# Pairing a minibinder with a mixed surface on an mRNA interferase

A surface that interleaves hydrophobic and polar groups poses a chemical problem: a binder must cover the former without stripping water from the latter and leaving them unpartnered. The site considered here, on an mRNA interferase from Oscillospiraceae, mixes aliphatic and aromatic side chains with amides and carboxylates. All structures and outcomes below are predictions from models, and none has been checked by experiment.

Target sequence, possibly one domain of the protein: MKHILRGQVYLAILTGTGCEQRGKRPVLIIQNNIGNHFSPTTLVAPITSSKKKRNLPVHVPVESNRHYKDSVILCEQIQVMDKSRLRKKLCTLGDDVMEQVDRAVEVSFDLNGGNTNE

Starting minibinder, 91 residues: MKKKKKVKFRVALRFEKGLSPEFRKIIKEAVKDVVKKLKKFYKSFSYNPFLGSEKFKFKLGNRTYFLHLMYLLRKSGKLRVKFRIVEVKKR

Modelled complex:
């Protein structure tokens, strides 16, 4: 049984998604912990190395550590992922970062929801 | 005097134009399942937002699909749902 918790960062194996992103990459667990406990799936946001760009409300910067370089959490690119695709746990993000993630995910749902016209 | 503590959710689900009635029916049924499950956990509404997901496999005709649901529930009871349908190719 994999004990995943919201706020944890894992390596996940990405396959079959265009040619630009293959192999292991960090993803942030953003799903509630009830779902993380009972469901075979979770909800993740990818973390990518990136230059600073315009202050997008759907992006959250994270500082480098021994597992990845200065990076950005892409809260507009959240996806459903089987827990079996999660590999090594890298770290757990702090409450201040997760608060920023909550705000960015809320914006993402307002922009790209099924009930929100674009 | 049974007190079935129901949490009233306001579900915001909208379909793109051109989405077939069959896909719409499948998505609506999946959202009903999500709502039913969320009502079981209403005591955990302290999360704000409460983010979740569900993955369903289904067939239409000779094609197989995964339905990915992603949802955000606010303390107000507003439930926003995003979905993606991914066809399973035979490659």
């Amino acid at each position: 049984m994999k004990h995943i918790l919201r706020g944890q960062v894992y390596l996940a194996i990405l396959t079959g998604t265009g040619c630009e992103q293959r192999g292991k990459r960090p993803v942030l667990i953003i799903q509630n912990n009830i779902g993380n406990h009972f469901s075979p799936t979770t909800l993740v946001a990818p973390i990518t190395s990136s230059k600073k760009k315009r202050n997008l409300p759907v992006h959250v910067p994270v500082e480098s550590n021994r597992h990845y370089k200065d990076s950005v959490i892409l809260c507009e690119q959240i996806q459903v992922m089987d827990k079996s695709r999660l590999r090594k746990k890298l770290c757990t993000l702090g409450d201040d970062v997760m608060e920023q993630v909550d705000r960015a995910v809320e914006v993402s749902f307002d922009l790209n929801g099924g009930n929100t016209n674009e | 005097m049974k007190k079935k503590k129901k949490v009233k959710f306001r579900v915001a689900l909208r379909f793109e134009k051109g989405l077939s009635p069959e896909f719409r029916k499948i998505i609506k049924e999946a959202v009903k399942d999500v709502v039913k499950k969320l009502k079981k956990f209403y005591k955990s509404f302290s999360y704000n937002p409460f983010l979740g997901s569900e993955k369903f496999k289904f067939k239409l005709g000779n094609r197989t699909y995964f339905l990915h649901l992603m949802y955000l529930l606010r303390k107000s009871g507003k439930l926003r749902v995003k979905f993606r349908i991914v066809e399973v190719k035979k490659r």

Each trial applies its edits to the template, the best design so far, and is compared with it. Edits always refer to the binder.

## 1. K59R + R80N

Binder Lys59 has no steady target contact, while Arg80 rests on target Phe109 and forms a salt bridge with Asp110. Computed binding goes down, and the template stays. Asn80 retains Phe109 but loses the bridge, Arg59 finds no partner, and binder Ser53 loses its backbone hydrogen bond to target Gln31. Either loss could contribute.

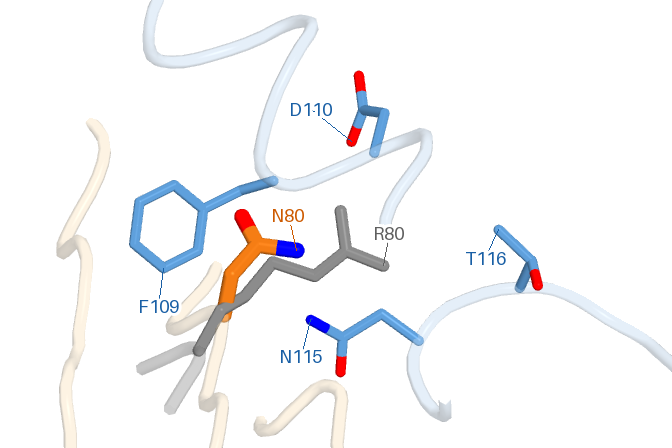
R80N near target Phe109 and Asp110, with the old side chain gray, the new one orange and target residues blue. Each close-up shows one of several predicted models, with close polar atoms joined by dashes; the text goes by what most predictions agree on, which may be fewer bonds.

## 2. K55L + Y71F

On the binder's second strand, Lys55 lies against target Thr41 and pairs with Asp82; on the third, Tyr71 grazes target Asn32 and Phe109. Computed binding goes down sharply, and the edits are dropped. No reliable complex is predicted. Leucine cannot complement a carboxylate, a plausible cost, although the missing tyrosine hydroxyl may also matter.

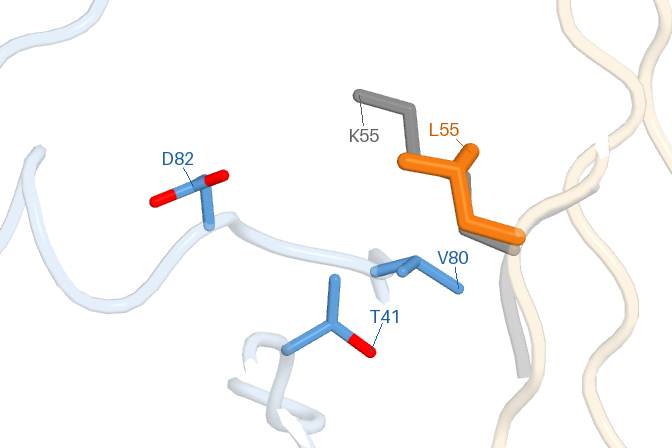
K55L beside target Thr41, Val80 and Asp82.

## 3. M70I + Y71I

Binder Met70 covers the target's hydrophobic Leu43, Ile78 and Val80, whereas Tyr71 is peripheral. The pair is rejected, as computed binding goes down steeply. The model cannot place this binder with confidence. Branched isoleucine may lack the reach and flexibility of methionine, but the change at 71 could equally be responsible.

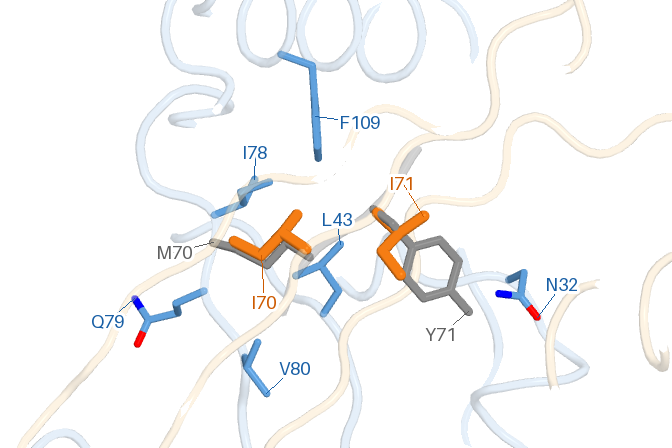
M70I + Y71I laid onto the earlier design's pose, near target Asn32, Leu43, Ile78, Val80 and Phe109.

## 4. F50Y + L51A

Binder Phe50 leans on target Asn32. Its strand neighbour Leu51 contacts target Ile30, Val105 and Phe109 and hydrogen-bonds through its backbone to Asn32. Computed binding goes down by a large margin, so the template stands. No dependable pose emerges. Alanine probably leaves the hydrophobic patch underfilled, though the added hydroxyl at 50 is not tested separately.

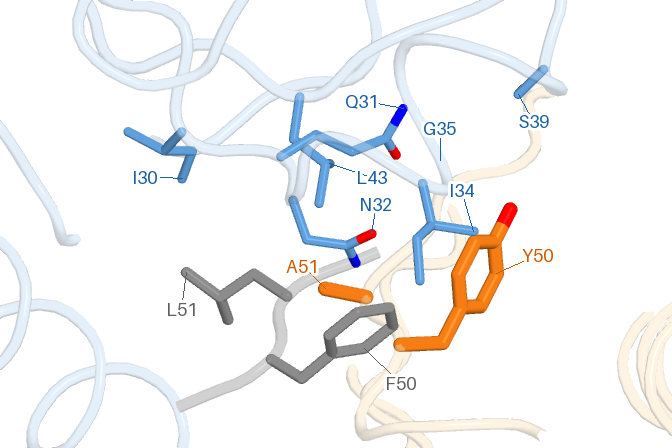
F50Y + L51A near target Ile30, Gln31, Asn32 and Ile34.

## 5. S44D + K82R

Ser44, in the binder's first helix, brushes target Ile34. Lys82, on its fourth strand, hydrogen-bonds to both backbone and side chain of target Ser108 and lies against Phe109 and Asn112. Computed binding goes down, and neither edit is kept. Asp44 has no steady contact; Arg82 preserves the packing but neither hydrogen bond. The broad guanidinium may fit worse than lysine's compact ammonium group.

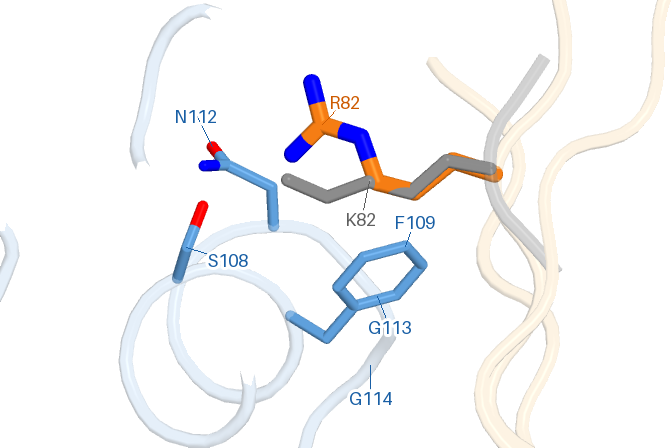
K82R beside target Ser108, Phe109 and Asn112.

## 6. Y47F + P49V

In the loop before the binder's second strand, Tyr47 touches target Asn32, and Pro49 sits against Asp102 and Glu106. The template is retained because computed binding goes down. Val49 keeps both partners, but Phe47 disengages and binder Lys82 loses its bonds to target Ser108. A loop without proline's restraint may seat the binder differently.

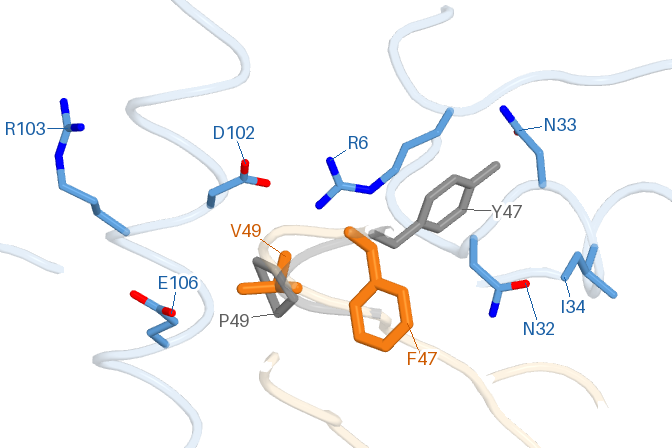
Y47F + P49V near target Asn32, Asp102 and Glu106.

## 7. F41P + Y47H

Binder Phe41, in the first helix, has no steady contact, and Tyr47 rests on target Asn32. Computed binding is essentially unchanged, and the template stays. His47 touches target Arg6 as well as Asn32, Pro41 touches nothing steadily, and binder Lys82 loses its bond to the target Ser108 side chain. Another polar ring seems tolerable at 47, unless opposing effects cancel.

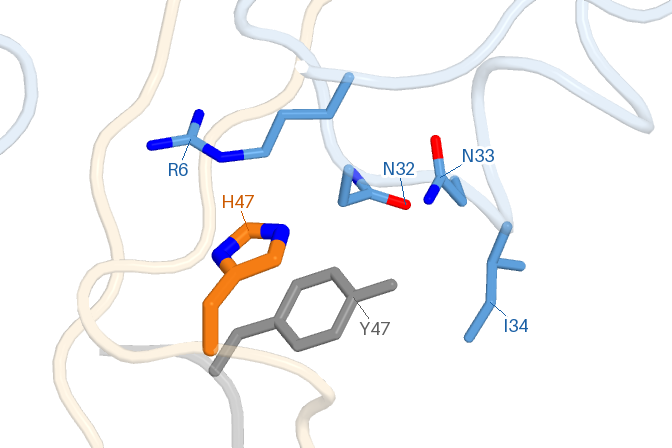
Y47H near target Arg6, Asn32 and Asn33.

## 8. L51I + R80N

Binder Leu51 covers target Ile30, Val105 and Phe109, while Arg80 touches Phe109 and pairs with Asp110. Computed binding goes up, and this variant becomes the template. Ile51 keeps Ile30, Val105 and the backbone bonds to target Asn32, but releases Phe109; Asn80 again lacks the salt bridge.

Beta-branched isoleucine favours strands and may steady the backbone pairing. R80N also appears in trial 1, so the contrast points to L51I helping, K59R hurting, or both.

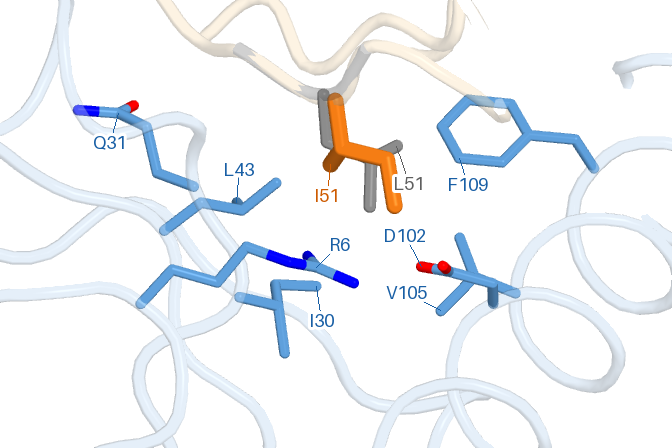
L51I among target Ile30, Val105 and Phe109.

## 9. N48L + S53A

Binder Asn48 skims target Asp102 and Arg103. Ser53, on the second strand, hydrogen-bonds to target Gln31 through both backbone and side chain and touches Leu43. Computed binding goes down; the edits are discarded. Leu48 has no steady partner, and Ala53 keeps Leu43 and only the backbone bond. Removing the hydroxyl may leave the glutamine amide less well satisfied.

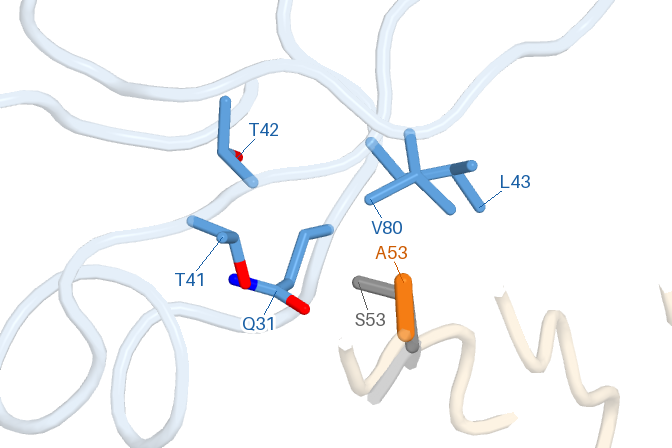
S53A beside target Gln31 and Leu43.

## 10. K37F + F41V

Both positions lie in the binder's first helix, where Lys37 has no steady contact and Phe41, in the current template, rests on target Ile34. Computed binding goes up, and both edits pass into the template. Phe37 now meets Ile34, which Val41 only grazes. A ring one helical turn earlier may cover this hydrophobic side chain better, although neither edit is isolated.

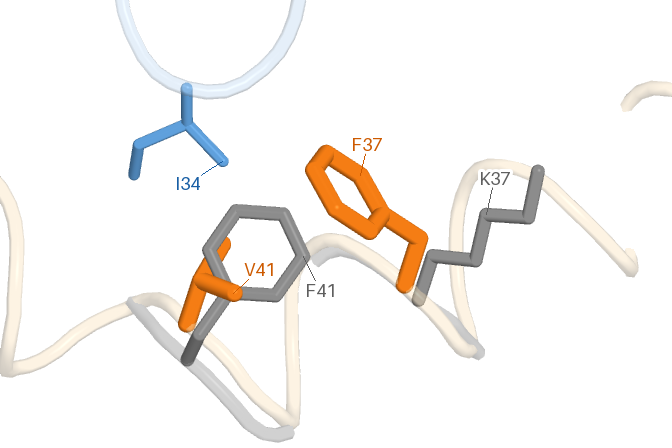
K37F + F41V around target Ile34.

## 11. F50V + Y71Q

Binder Phe50 now spans target Asn32 and Ile34, while Tyr71 lightly touches Asn32 and Phe109. Computed binding goes down greatly, leaving the template in place. The binder's position is uncertain. Valine may be too small to cover Ile34, but Tyr71 is also replaced in trials 2 and 3, so it could support the fold more than its slight contacts suggest.

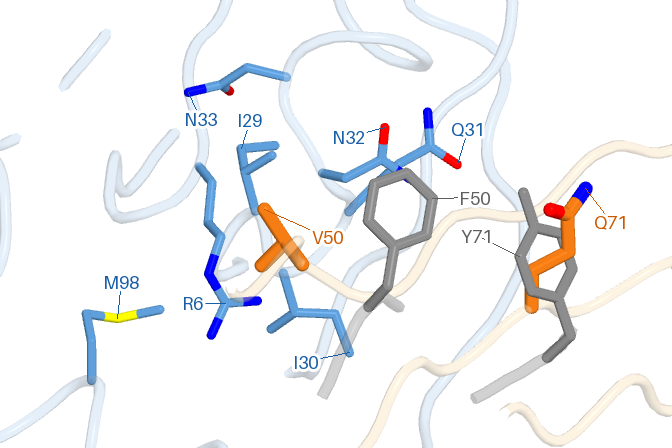
F50V + Y71Q laid onto the earlier design's pose, near target Ile30, Asn32 and Asn33.

## 12. S53G + G77K

Binder Ser53 engages target Gln31 and Leu43; Gly77, on the fourth strand, has no steady contact. With computed binding going down sharply, both edits are set aside. No convincing pose is found. Glycine at 53 removes the hydroxyl and may loosen the strand, while lysine at 77 could strain a backbone suited to glycine.

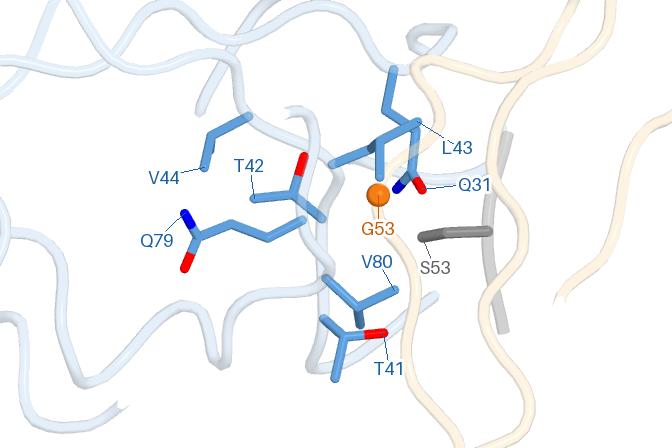
S53G laid onto the earlier design's pose, beside target Gln31 and Leu43.

## 13. R14V + K82Y

The binder's loop residue Arg14 brushes the target's tail at Asn112, Gly113, Thr116 and Glu118. Binder Lys82 bonds to target Ser108 and touches Phe109. Computed binding goes down markedly, and the template holds. The complex is no longer confidently modelled. Tyrosine, like arginine in trial 5, may fail to reproduce lysine's hydrogen bonds, and the pair also removes positive charge.

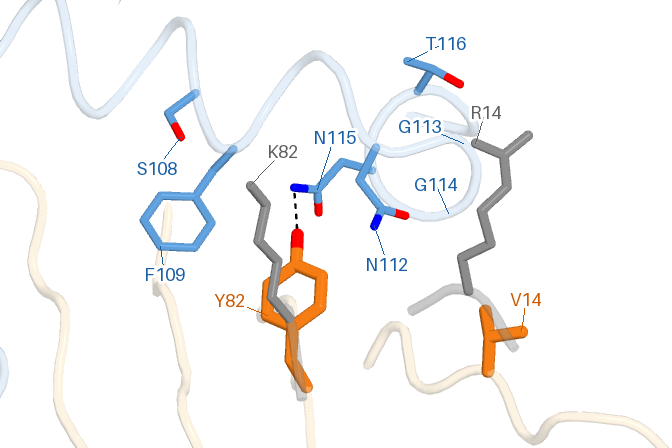
R14V + K82Y near target Ser108, Phe109, Asn112 and Thr116.

## 14. P49L + K59R

Binder Pro49 sits against target Asp102 and Glu106, and Lys59 has no steady partner. Computed binding goes down, so neither edit is adopted. Leu49 keeps proline's contacts and Arg59 gains none. Binder Arg74 trades a bond to the target Glu106 backbone for a salt bridge, and binder Tyr47 loses its bond to the target Asn33 backbone. Loop rigidity may again matter, though K59R also accompanies the decline in trial 1.

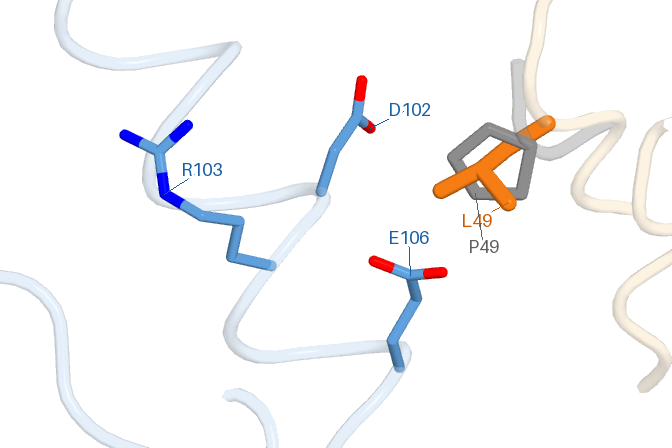
P49L against target Asp102, Arg103 and Glu106.

## 15. Y47D + S53I

In this template, binder Tyr47 touches target Asn32 and hydrogen-bonds to Asn33, while Ser53 bonds to Gln31 and touches Leu43. Computed binding goes down steeply, and the pair is dropped. Asp47 has no steady contact. Ile53 touches target Leu43 and Val80 but loses both Gln31 bonds, and binder Lys55 leaves target Thr41 and Asp82. Extra bulk may displace the strand from its polar partners.

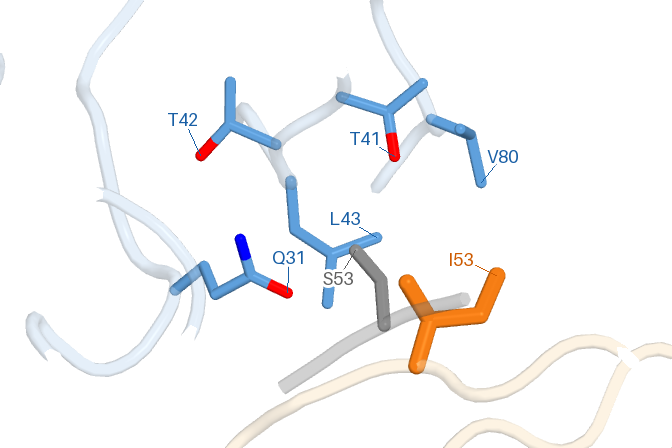
S53I among target Gln31, Thr41, Leu43 and Val80.

## 16. K4I + N80A

Lys4, near the binder's N terminus, has no steady contact, and Asn80 touches target Phe109. Computed binding stays about level, and the template is kept. Ile4 remains unengaged and Ala80 still meets Phe109, though binder Arg74 loses its bond to the target Glu106 backbone. The amide at 80 appears dispensable.

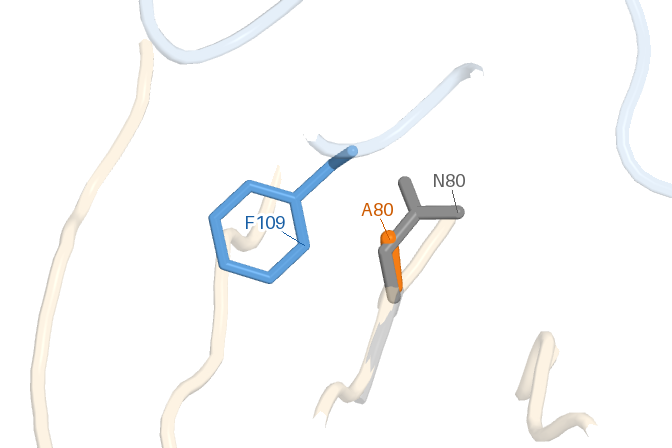
N80A next to target Phe109.

## 17. Y47Q + S53H

Binder Tyr47 engages target Asn32 and Asn33, and Ser53 engages Gln31 and Leu43. Computed binding goes down, and the template is unchanged. Gln47 finds no steady partner. His53 hydrogen-bonds to target Gln31 and Thr41 and packs more widely, yet the backbone bond to Gln31 disappears, as do binder Lys55's contacts with target Thr41 and Asp82. As with isoleucine, a larger residue may crowd the strand.

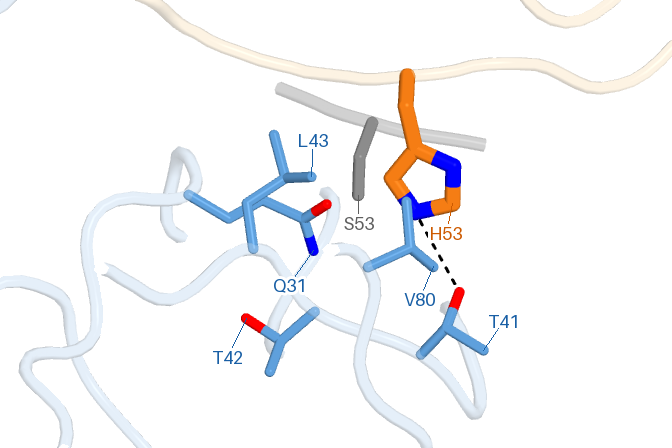
S53H among target Gln31, Thr41, Leu43 and Val80.

## 18. L69W + V81L

On the binder's third and fourth strands, Leu69 grazes target Val80 and Val81 grazes target Phe109. Computed binding goes down heavily, and the edits are rejected. Neither new residue contacts the target steadily. Binder Phe37 leaves target Ile34, and binder Tyr47 loses target Asn32 and the Asn33 backbone bond. These indirect losses suggest that the larger side chains disturb the binder's own packing.

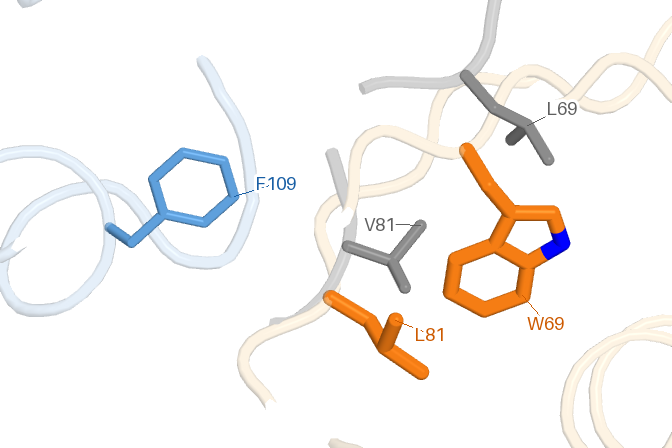
L69W + V81L, with target Phe109 drawn.

## The resulting design

The best design is the template from trial 10, carrying K37F + F41V + L51I + R80N. Its computed binding exceeds that of the start, and its interface is confidently predicted.

Final sequence: MKKKKKVKFRVALRFEKGLSPEFRKIIKEAVKDVVKFLKKVYKSFSYNPFIGSEKFKFKLGNRTYFLHLMYLLRKSGKLNVKFRIVEVKKR

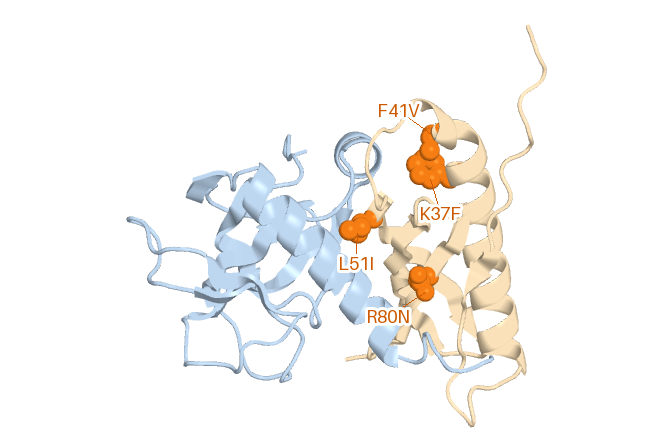
The final complex, with the target pale blue, the binder pale orange and side chains that differ from the start as orange spheres.

## What the target wants from a binder

The predictions favour a strand that pairs with target Gln31 and Asn32, carrying isoleucine at binder position 51 over target Ile30 and Val105, and a small serine at 53. Binder Met70 and Leu72 extend the hydrophobic cover toward target Leu43, Ile78, Val80 and Phe109, while phenylalanines at binder positions 37, 45 and 50 gather around target Ile34.

At the edges, the favoured design has a polar ring at 47 beside target Asn32, proline at 49, Lys55 opposite target Asp82 and Lys82 at target Ser108. Binder position 80 seems to need neither length nor charge; in the final model, binder Arg74 supplies the salt bridge to target Asp110.

Because every trial pairs two edits, these preferences remain inferences. The predictions argue against shrinking the hydrophobic side chains at 50 and 51, enlarging residue 53 or removing its hydroxyl, and replacing Lys55 or Lys82. They also favour leaving binder Leu69, Tyr71 and Val81 alone, since residues that scarcely reach the target may hold the binding surface in shape.